# Side-chain substitutions in a nanobody against a Robertkochia DUF4377 protein

Target, from a DUF4377 domain-containing protein of Robertkochia: MIFTGVVITACEKDDICPPDSGTTAYLKVGFFDIQDREVPKAVPRLRIVGVGKDITVGTFADRSSQTEVALPLKNYDTASEFFLVQDSASDSTGAEIGNIDRLAVNYQTNERFISRGCGYAVTYTLNQVTQNPGGSDPSPWILALEVTESGVEPQDTLHVKIYH

Starting nanobody: QVQLVESGGGLVQAGGSLRLSCTASGRTFSDFDMAWFRQAPGKERDRVSAISYDGSETWYHDSVKGRFTISRDNAKNTVYLQMNSLKPEDTAVYYCAAALFLRDTGRYLIIYWGQGTQVTVSS

Predicted structure:
């Protein structure tokens, strides 16, 4: 029958990547009611900005209501920090008037080799997650947090719960 | 985590000069763009001047351009506003702010505010 398509077969395994290969894992953060810690509680008009970035986190619509978000961690680094703004809005000068809290994430970065054609996947292991390190303003909206899963991999698994 | 403290305000006659300083304590000052705002009695707060985190770019409101100069010294965690040729309409409380410019929104995220320093320009 046919052919010579066999030559193509010798290269295809290195060039074809599983759907999840090379995917960088995201930190999954859920928002819950401090007074009933199993009940999801949305954060209204949420804005998140990574420290060292000049754009909002793009994994959700800016200033939308969210019960869960996915946050990108810095590759090949041991720390990422975020500004989390509740009720984000702008005054007439363009300045933020929402309630700004901070989230600091300390972790190890792990690399997993997939193949020469697919490269590496990046995962993380959380060491510590801290709300408002070094103190906060008088009115923080983040009241508590807990780490529910320290292994950050490409899975639909919640890693951090924030209570407000 | 960052506290901003302004100084250098006071009473000055029209045509005079003042230099405002804003000193940051806490974590890395060079992570932030810095700005001066002012608020006159009965008015909304206005942006007066801004300077990028590395000092390479500056911005001035048209009403102060050519009279005011913003600068920063990242080694001293300090931003300055040199105000020359002062006019009575420059009378306001001046606030220092630490911010990030978000290019996707075209707006600042103001993260920290100072307490303000009074500038009064008499005729």

The site combines strands bearing target R47, V49, E81, F83 and R102 with loops that include target D54 to T56 and T93 to E96. The nanobody, or binder, meets it mostly through CDR3. Residues are numbered sequentially along each chain, not by an antibody scheme.

All structures and binding effects here are computed, and none is measured. Each variant is compared with the parent sequence, the best design up to that point.

## 1. L102H and R103H

What happens when two neighboring CDR3 residues become histidine?

Result: A predicted loss. In the parent sequence, binder L102 rests against target R47, V49 and D54. Binder R103 lies along target D54 and I55, holding D54 through a salt bridge and a backbone hydrogen bond. Histidine is more polar than leucine and usually uncharged, so it may serve neither role. The variant cannot be placed reliably on the target.

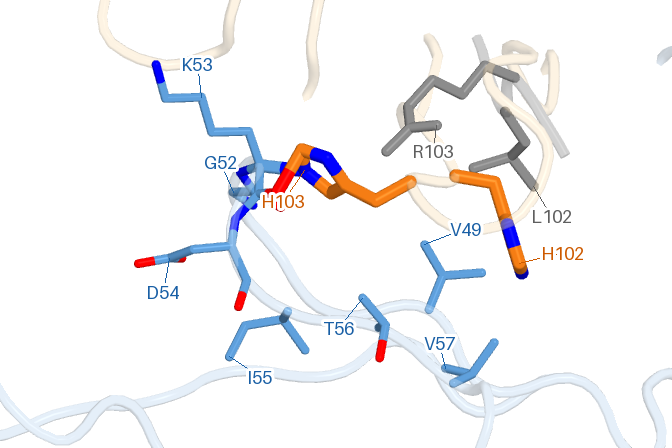
L102H and R103H near target V49, D54 and I55, with old side chains in gray, new ones in orange and target residues in blue. Only one of the repeated predictions is pictured each time, with dashes for its possible hydrogen bonds; the discussion ignores those that don't recur across predictions.

## 2. L102Y and R103K

How does the same pair fare as tyrosine and lysine?

Result: The combination is predicted to be harmful, and its pose is uncertain. Lysine keeps the positive charge facing target D54 but lacks arginine's broad hydrogen-bonding tip. Tyrosine may crowd the space beside target V49. Either could be responsible.

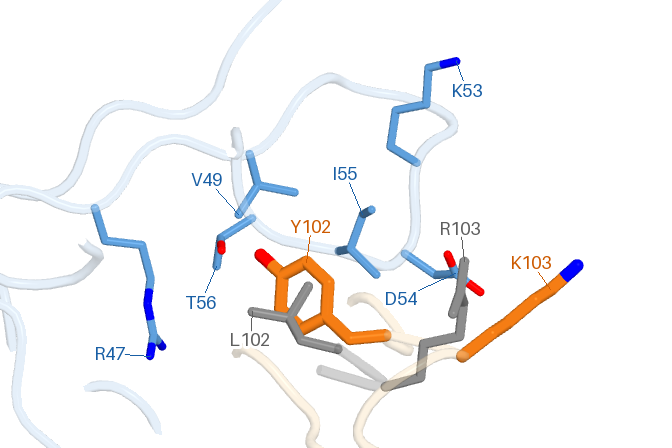
L102Y and R103K laid onto the parent sequence's pose, near target R47, V49 and D54.

## 3. L100S and T105E

What follows from serine at binder position 100 and glutamate at 105?

Result: The outcome is a predicted loss, with no dependable binding geometry. Binder L100 makes a hydrophobic contact with target F83 that a small, polar serine is unlikely to match. Binder T105 only grazes target R47, T56 and D62, so glutamate there could meet either charge. The two effects cannot be separated.

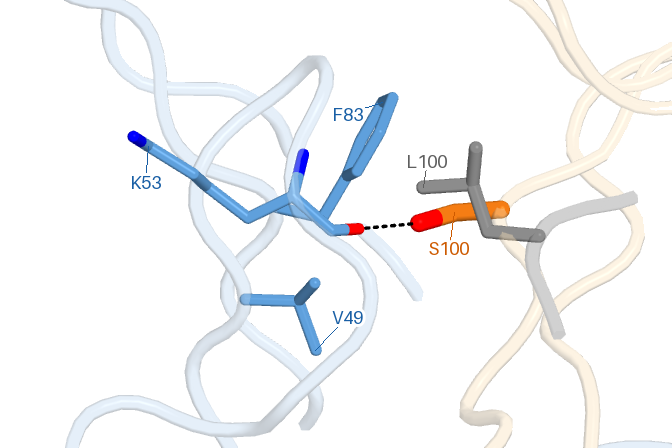
L100S with target V49, K53 and F83.

## 4. L102I and R103I

Can isoleucine stand in at both positions?

Result: This pair is predicted to be harmful, and the model settles on no clear pose. Isoleucine keeps leucine's hydrophobicity but branches nearer the backbone, which may alter the fit against target V49. At binder position 103, it cannot form a salt bridge to target D54.

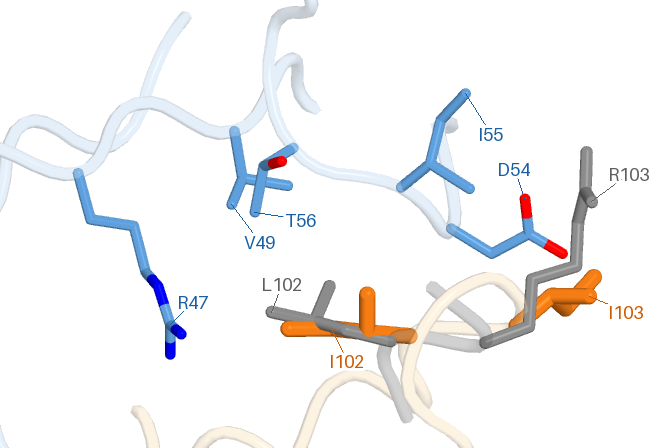
L102I and R103I superimposed on the parent sequence's pose, beside target V49, D54 and I55.

## 5. R103L

What does leucine at binder position 103 do by itself?

Result: It gives a predicted loss and leaves the placement in doubt. Leucine could in principle keep the backbone bond to target D54 and the contact with target I55, but it offers no charge. This single substitution suggests that arginine's salt bridge matters.

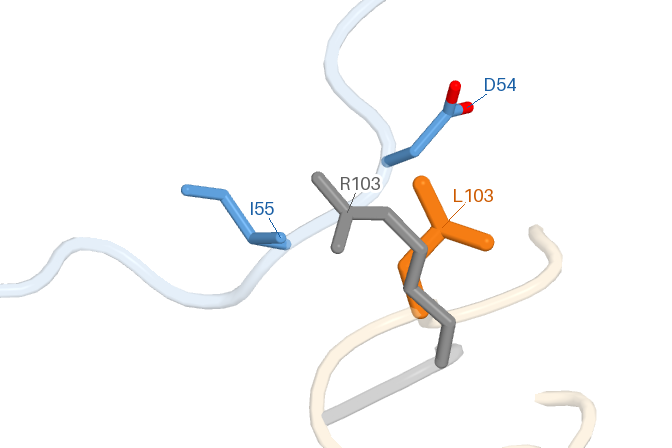
R103L next to target D54 and I55.

## 6. L100F and L109N

What if one CDR3 leucine becomes aromatic and another polar?

Result: Together they bring a predicted loss, without a trustworthy pose. Phenylalanine might stack with target F83, or be too bulky for the space binder L100 fills. Asparagine gives up the nonpolar surface that binder L109 sets against target V49 and E96. Neither can be singled out.

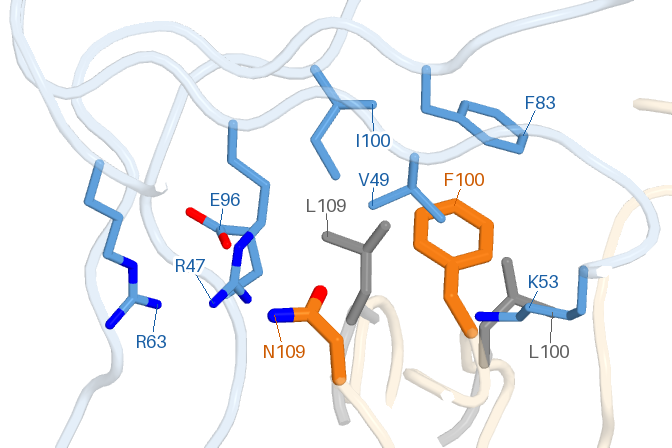
L100F and L109N among target V49, F83, E96 and I100.

## 7. F101H

How does histidine compare with phenylalanine at binder position 101?

Result: The substitution is predicted to be harmful, and the docking becomes uncertain. Binder F101 only brushes target D54, so the contacts do not explain this. Its ring may help shape CDR3.

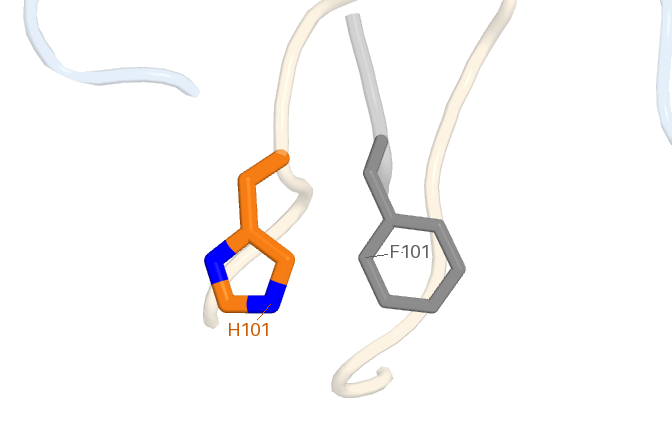
F101H, with no target residue close enough to be drawn.

## 8. F101Y and D104Y

What is the effect of two tyrosines in CDR3?

Result: A predicted loss, with the pose unresolved. Binder D104 nestles against target I55 and T56, hydrogen-bonding to both the backbone and side chain of T56. A long aromatic residue probably cannot reproduce that arrangement, though the added hydroxyl at binder position 101 may also contribute.

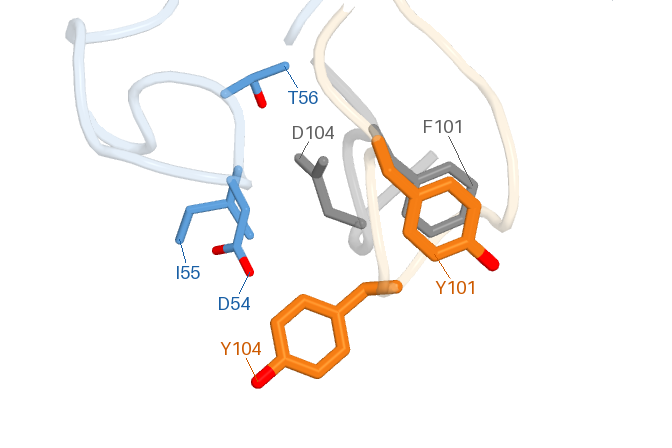
F101Y and D104Y laid onto the parent sequence's pose, near target D54, I55 and T56.

## 9. F32V and R107T

What happens with smaller residues at binder positions 32, in CDR1, and 107, in CDR3?

Result: A large predicted gain makes this variant the parent sequence. Binder F32 only skims target F83, and V32 makes no lasting contact. Binder R107 is in marginal contact with target S90 and G94, whereas T107 sits against G94 and hydrogen-bonds to target R47.

Binder Y108 gains a hydrogen bond to target T93 and a backbone pairing with G94, and binder L100 takes over from L109 against target V49. Hydrogen bonds from binder Q1 to target R102 and from binder E44 to target S92 disappear. Threonine plausibly lets the loops draw together, but this pair alone cannot assign the credit.

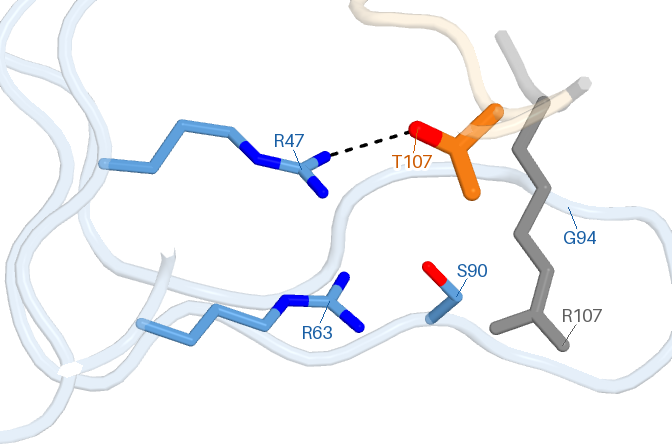
R107T with target R47, S90 and G94.

## 10. T107R

What if arginine returns while binder V32 stays?

Result: The reversal causes a large predicted loss, and no convincing pose remains. Threonine therefore appears essential to the preceding gain. Arginine replaces the hydrogen-bond partner of target R47 with a like charge, and may be too long to fit well beside target G94.

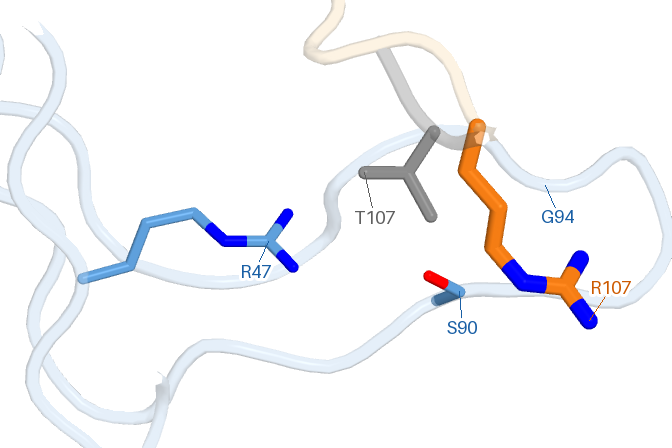
T107R near target R47, S90 and G94.

## 11. V32Y

How does tyrosine do at binder position 32?

Result: It is predicted to be helpful and is carried forward. Unlike valine, Y32 reaches target F83, and binder D31 now meets target G52. Binder R27 loses its salt bridge to target E81 but also moves clear of the like-charged target R102, while binder L100 leaves target V49. The new aromatic contact is a likely source of the gain.

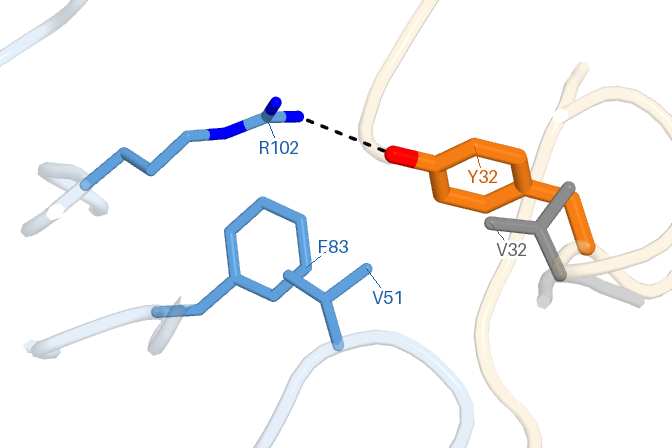
V32Y with target V51, F83 and R102.

## 12. Y112A

What comes of trimming this CDR3 tyrosine to alanine?

Result: A predicted gain, so A112 joins the parent sequence. The hydrogen bond from binder Y112 to target R102 disappears, and alanine makes no persistent contact. Binder R27 regains its salt bridge to target E81, although it again sits near target R102. Removing the ring may give it room, so a side chain that makes a hydrogen bond is not always worth keeping.

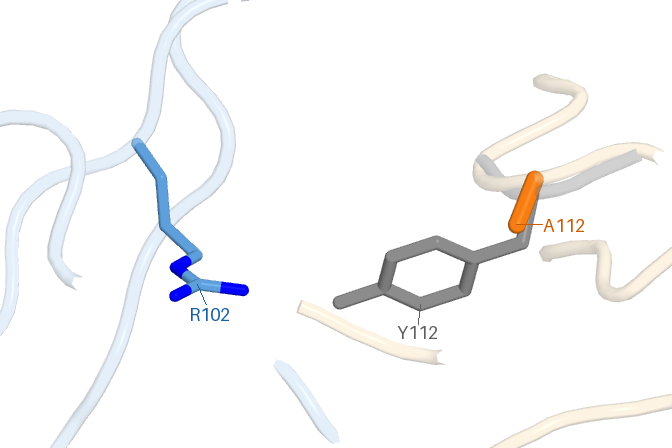
Y112A beside target R102.

## 13. D31G

How does glycine fare at binder position 31 in CDR1?

Result: The change is predicted to be very harmful. Binder D31 leans on target V51 and G52, and glycine keeps neither contact. Binder Y32 also leaves target F83, and binder L102 leaves target I55. Relief of the like-charge encounter between binder R27 and target R102 does not compensate. Glycine's flexibility may loosen CDR1 and its surroundings.

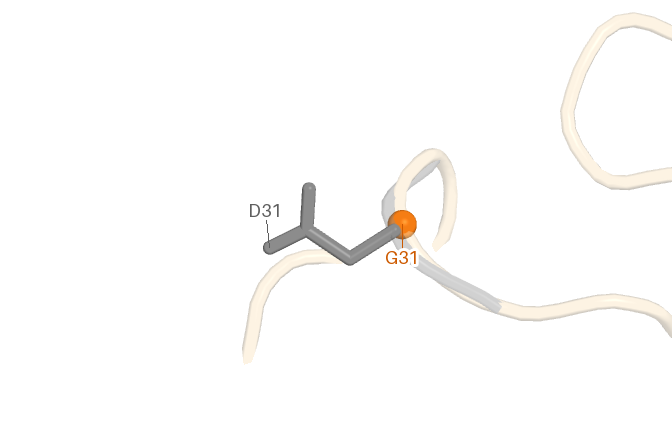
D31G with the parent sequence laid onto the variant's pose, and no target residue near enough to draw.

## 14. L102Y and Y108S

What happens when CDR3 gains one tyrosine and gives up another?

Result: There is a large predicted loss, and the binder has no reliable placement. Binder L102 fits among target R47, V49, D54 and I55, where a ring may be too large. Binder Y108 covers target G94 and A95, hydrogen-bonds to T93 and pairs with the backbone of G94 and E96. Serine could keep the backbone bonds but not the coverage. Either substitution could account for the loss.

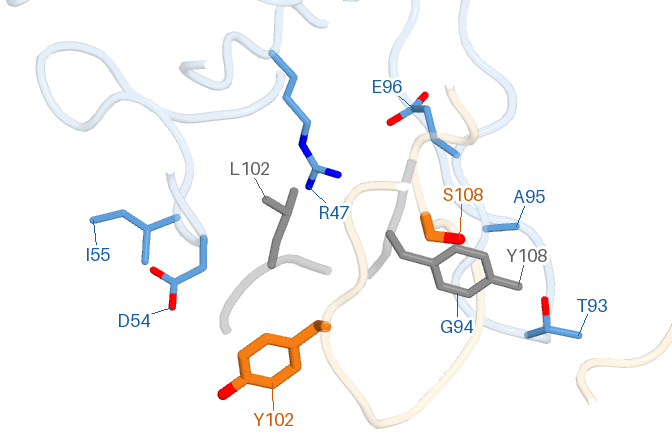
L102Y and Y108S superimposed on the parent sequence's pose, with target R47, I55 and T93 to E96.

## 15. Y32H and T107S

Are histidine and serine interchangeable with the residues they resemble?

Result: The pair is predicted to be strongly harmful. Binder H32 does not hold the contact with target F83. Binder S107 keeps the hydrogen bond to target R47 but, lacking threonine's methyl group, loses the fit against target G94. Both lost contacts may matter, even though binder R27 moves away from target R102.

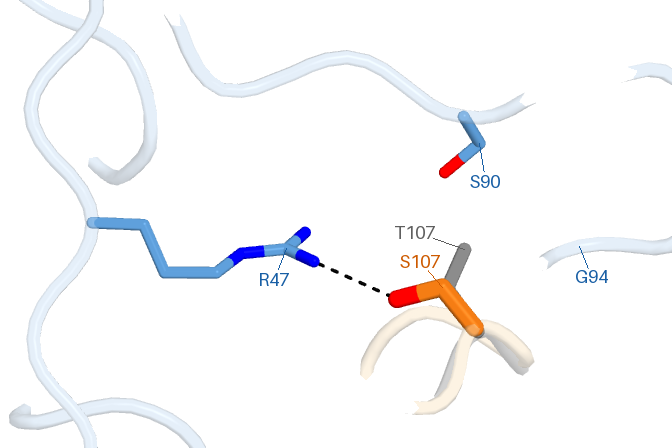
T107S near target R47, S90 and G94.

## 16. T105S and T107R

What do serine at binder position 105 and arginine at 107 do together?

Result: They produce a large predicted loss. Binder R107 still touches target G94 but has no hydrogen bond to target R47, and binder L102 and R103 both lose contact with target I55. Position 105 is peripheral before and after. Given variant 10, arginine is the likelier cause.

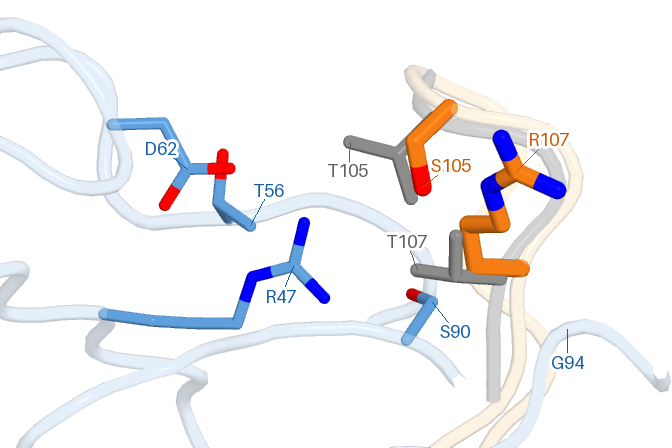
T105S and T107R with target R47, T56, D62 and G94.

## What this target wants from a binder

The best design is variant 12, which carries F32Y, R107T and Y112A. It shows a large predicted gain over the start and has a confidently modelled interface.

Final sequence: QVQLVESGGGLVQAGGSLRLSCTASGRTFSDYDMAWFRQAPGKERDRVSAISYDGSETWYHDSVKGRFTISRDNAKNTVYLQMNSLKPEDTAVYYCAAALFLRDTGTYLIIAWGQGTQVTVSS

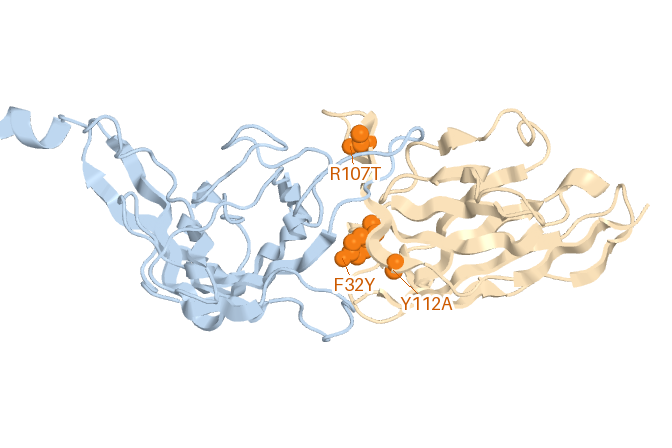
The final complex, with the target in pale blue, the binder in pale orange and side chains that differ from the start as orange spheres.

The predictions favor a CDR3 that grips two target loops. On one side, binder R103 supplies a positive charge for target D54, and binder D104 a short hydrogen-bond partner for target T56. On the other, binder T107 offers a hydroxyl to target R47 and a compact fit against target G94, while aromatic binder Y108 lies along target T93 to E96.

Nonpolar contacts complete the modelled interface: binder L102 by target V49 and I55, binder L109 by target E96 and I100, and binder L100, I111 and Y32 around target F83. The predictions also favor D31 against target V51 and G52, and a small residue at binder position 112, which may let binder R27 pair with target E81.

They disfavor arginine at binder position 107, glycine at 31, histidine at 101 and leucine at 103. Binder positions 100, 102, 104, 105, 108 and 109 change only in pairs, all with predicted losses, so their individual preferences are less certain.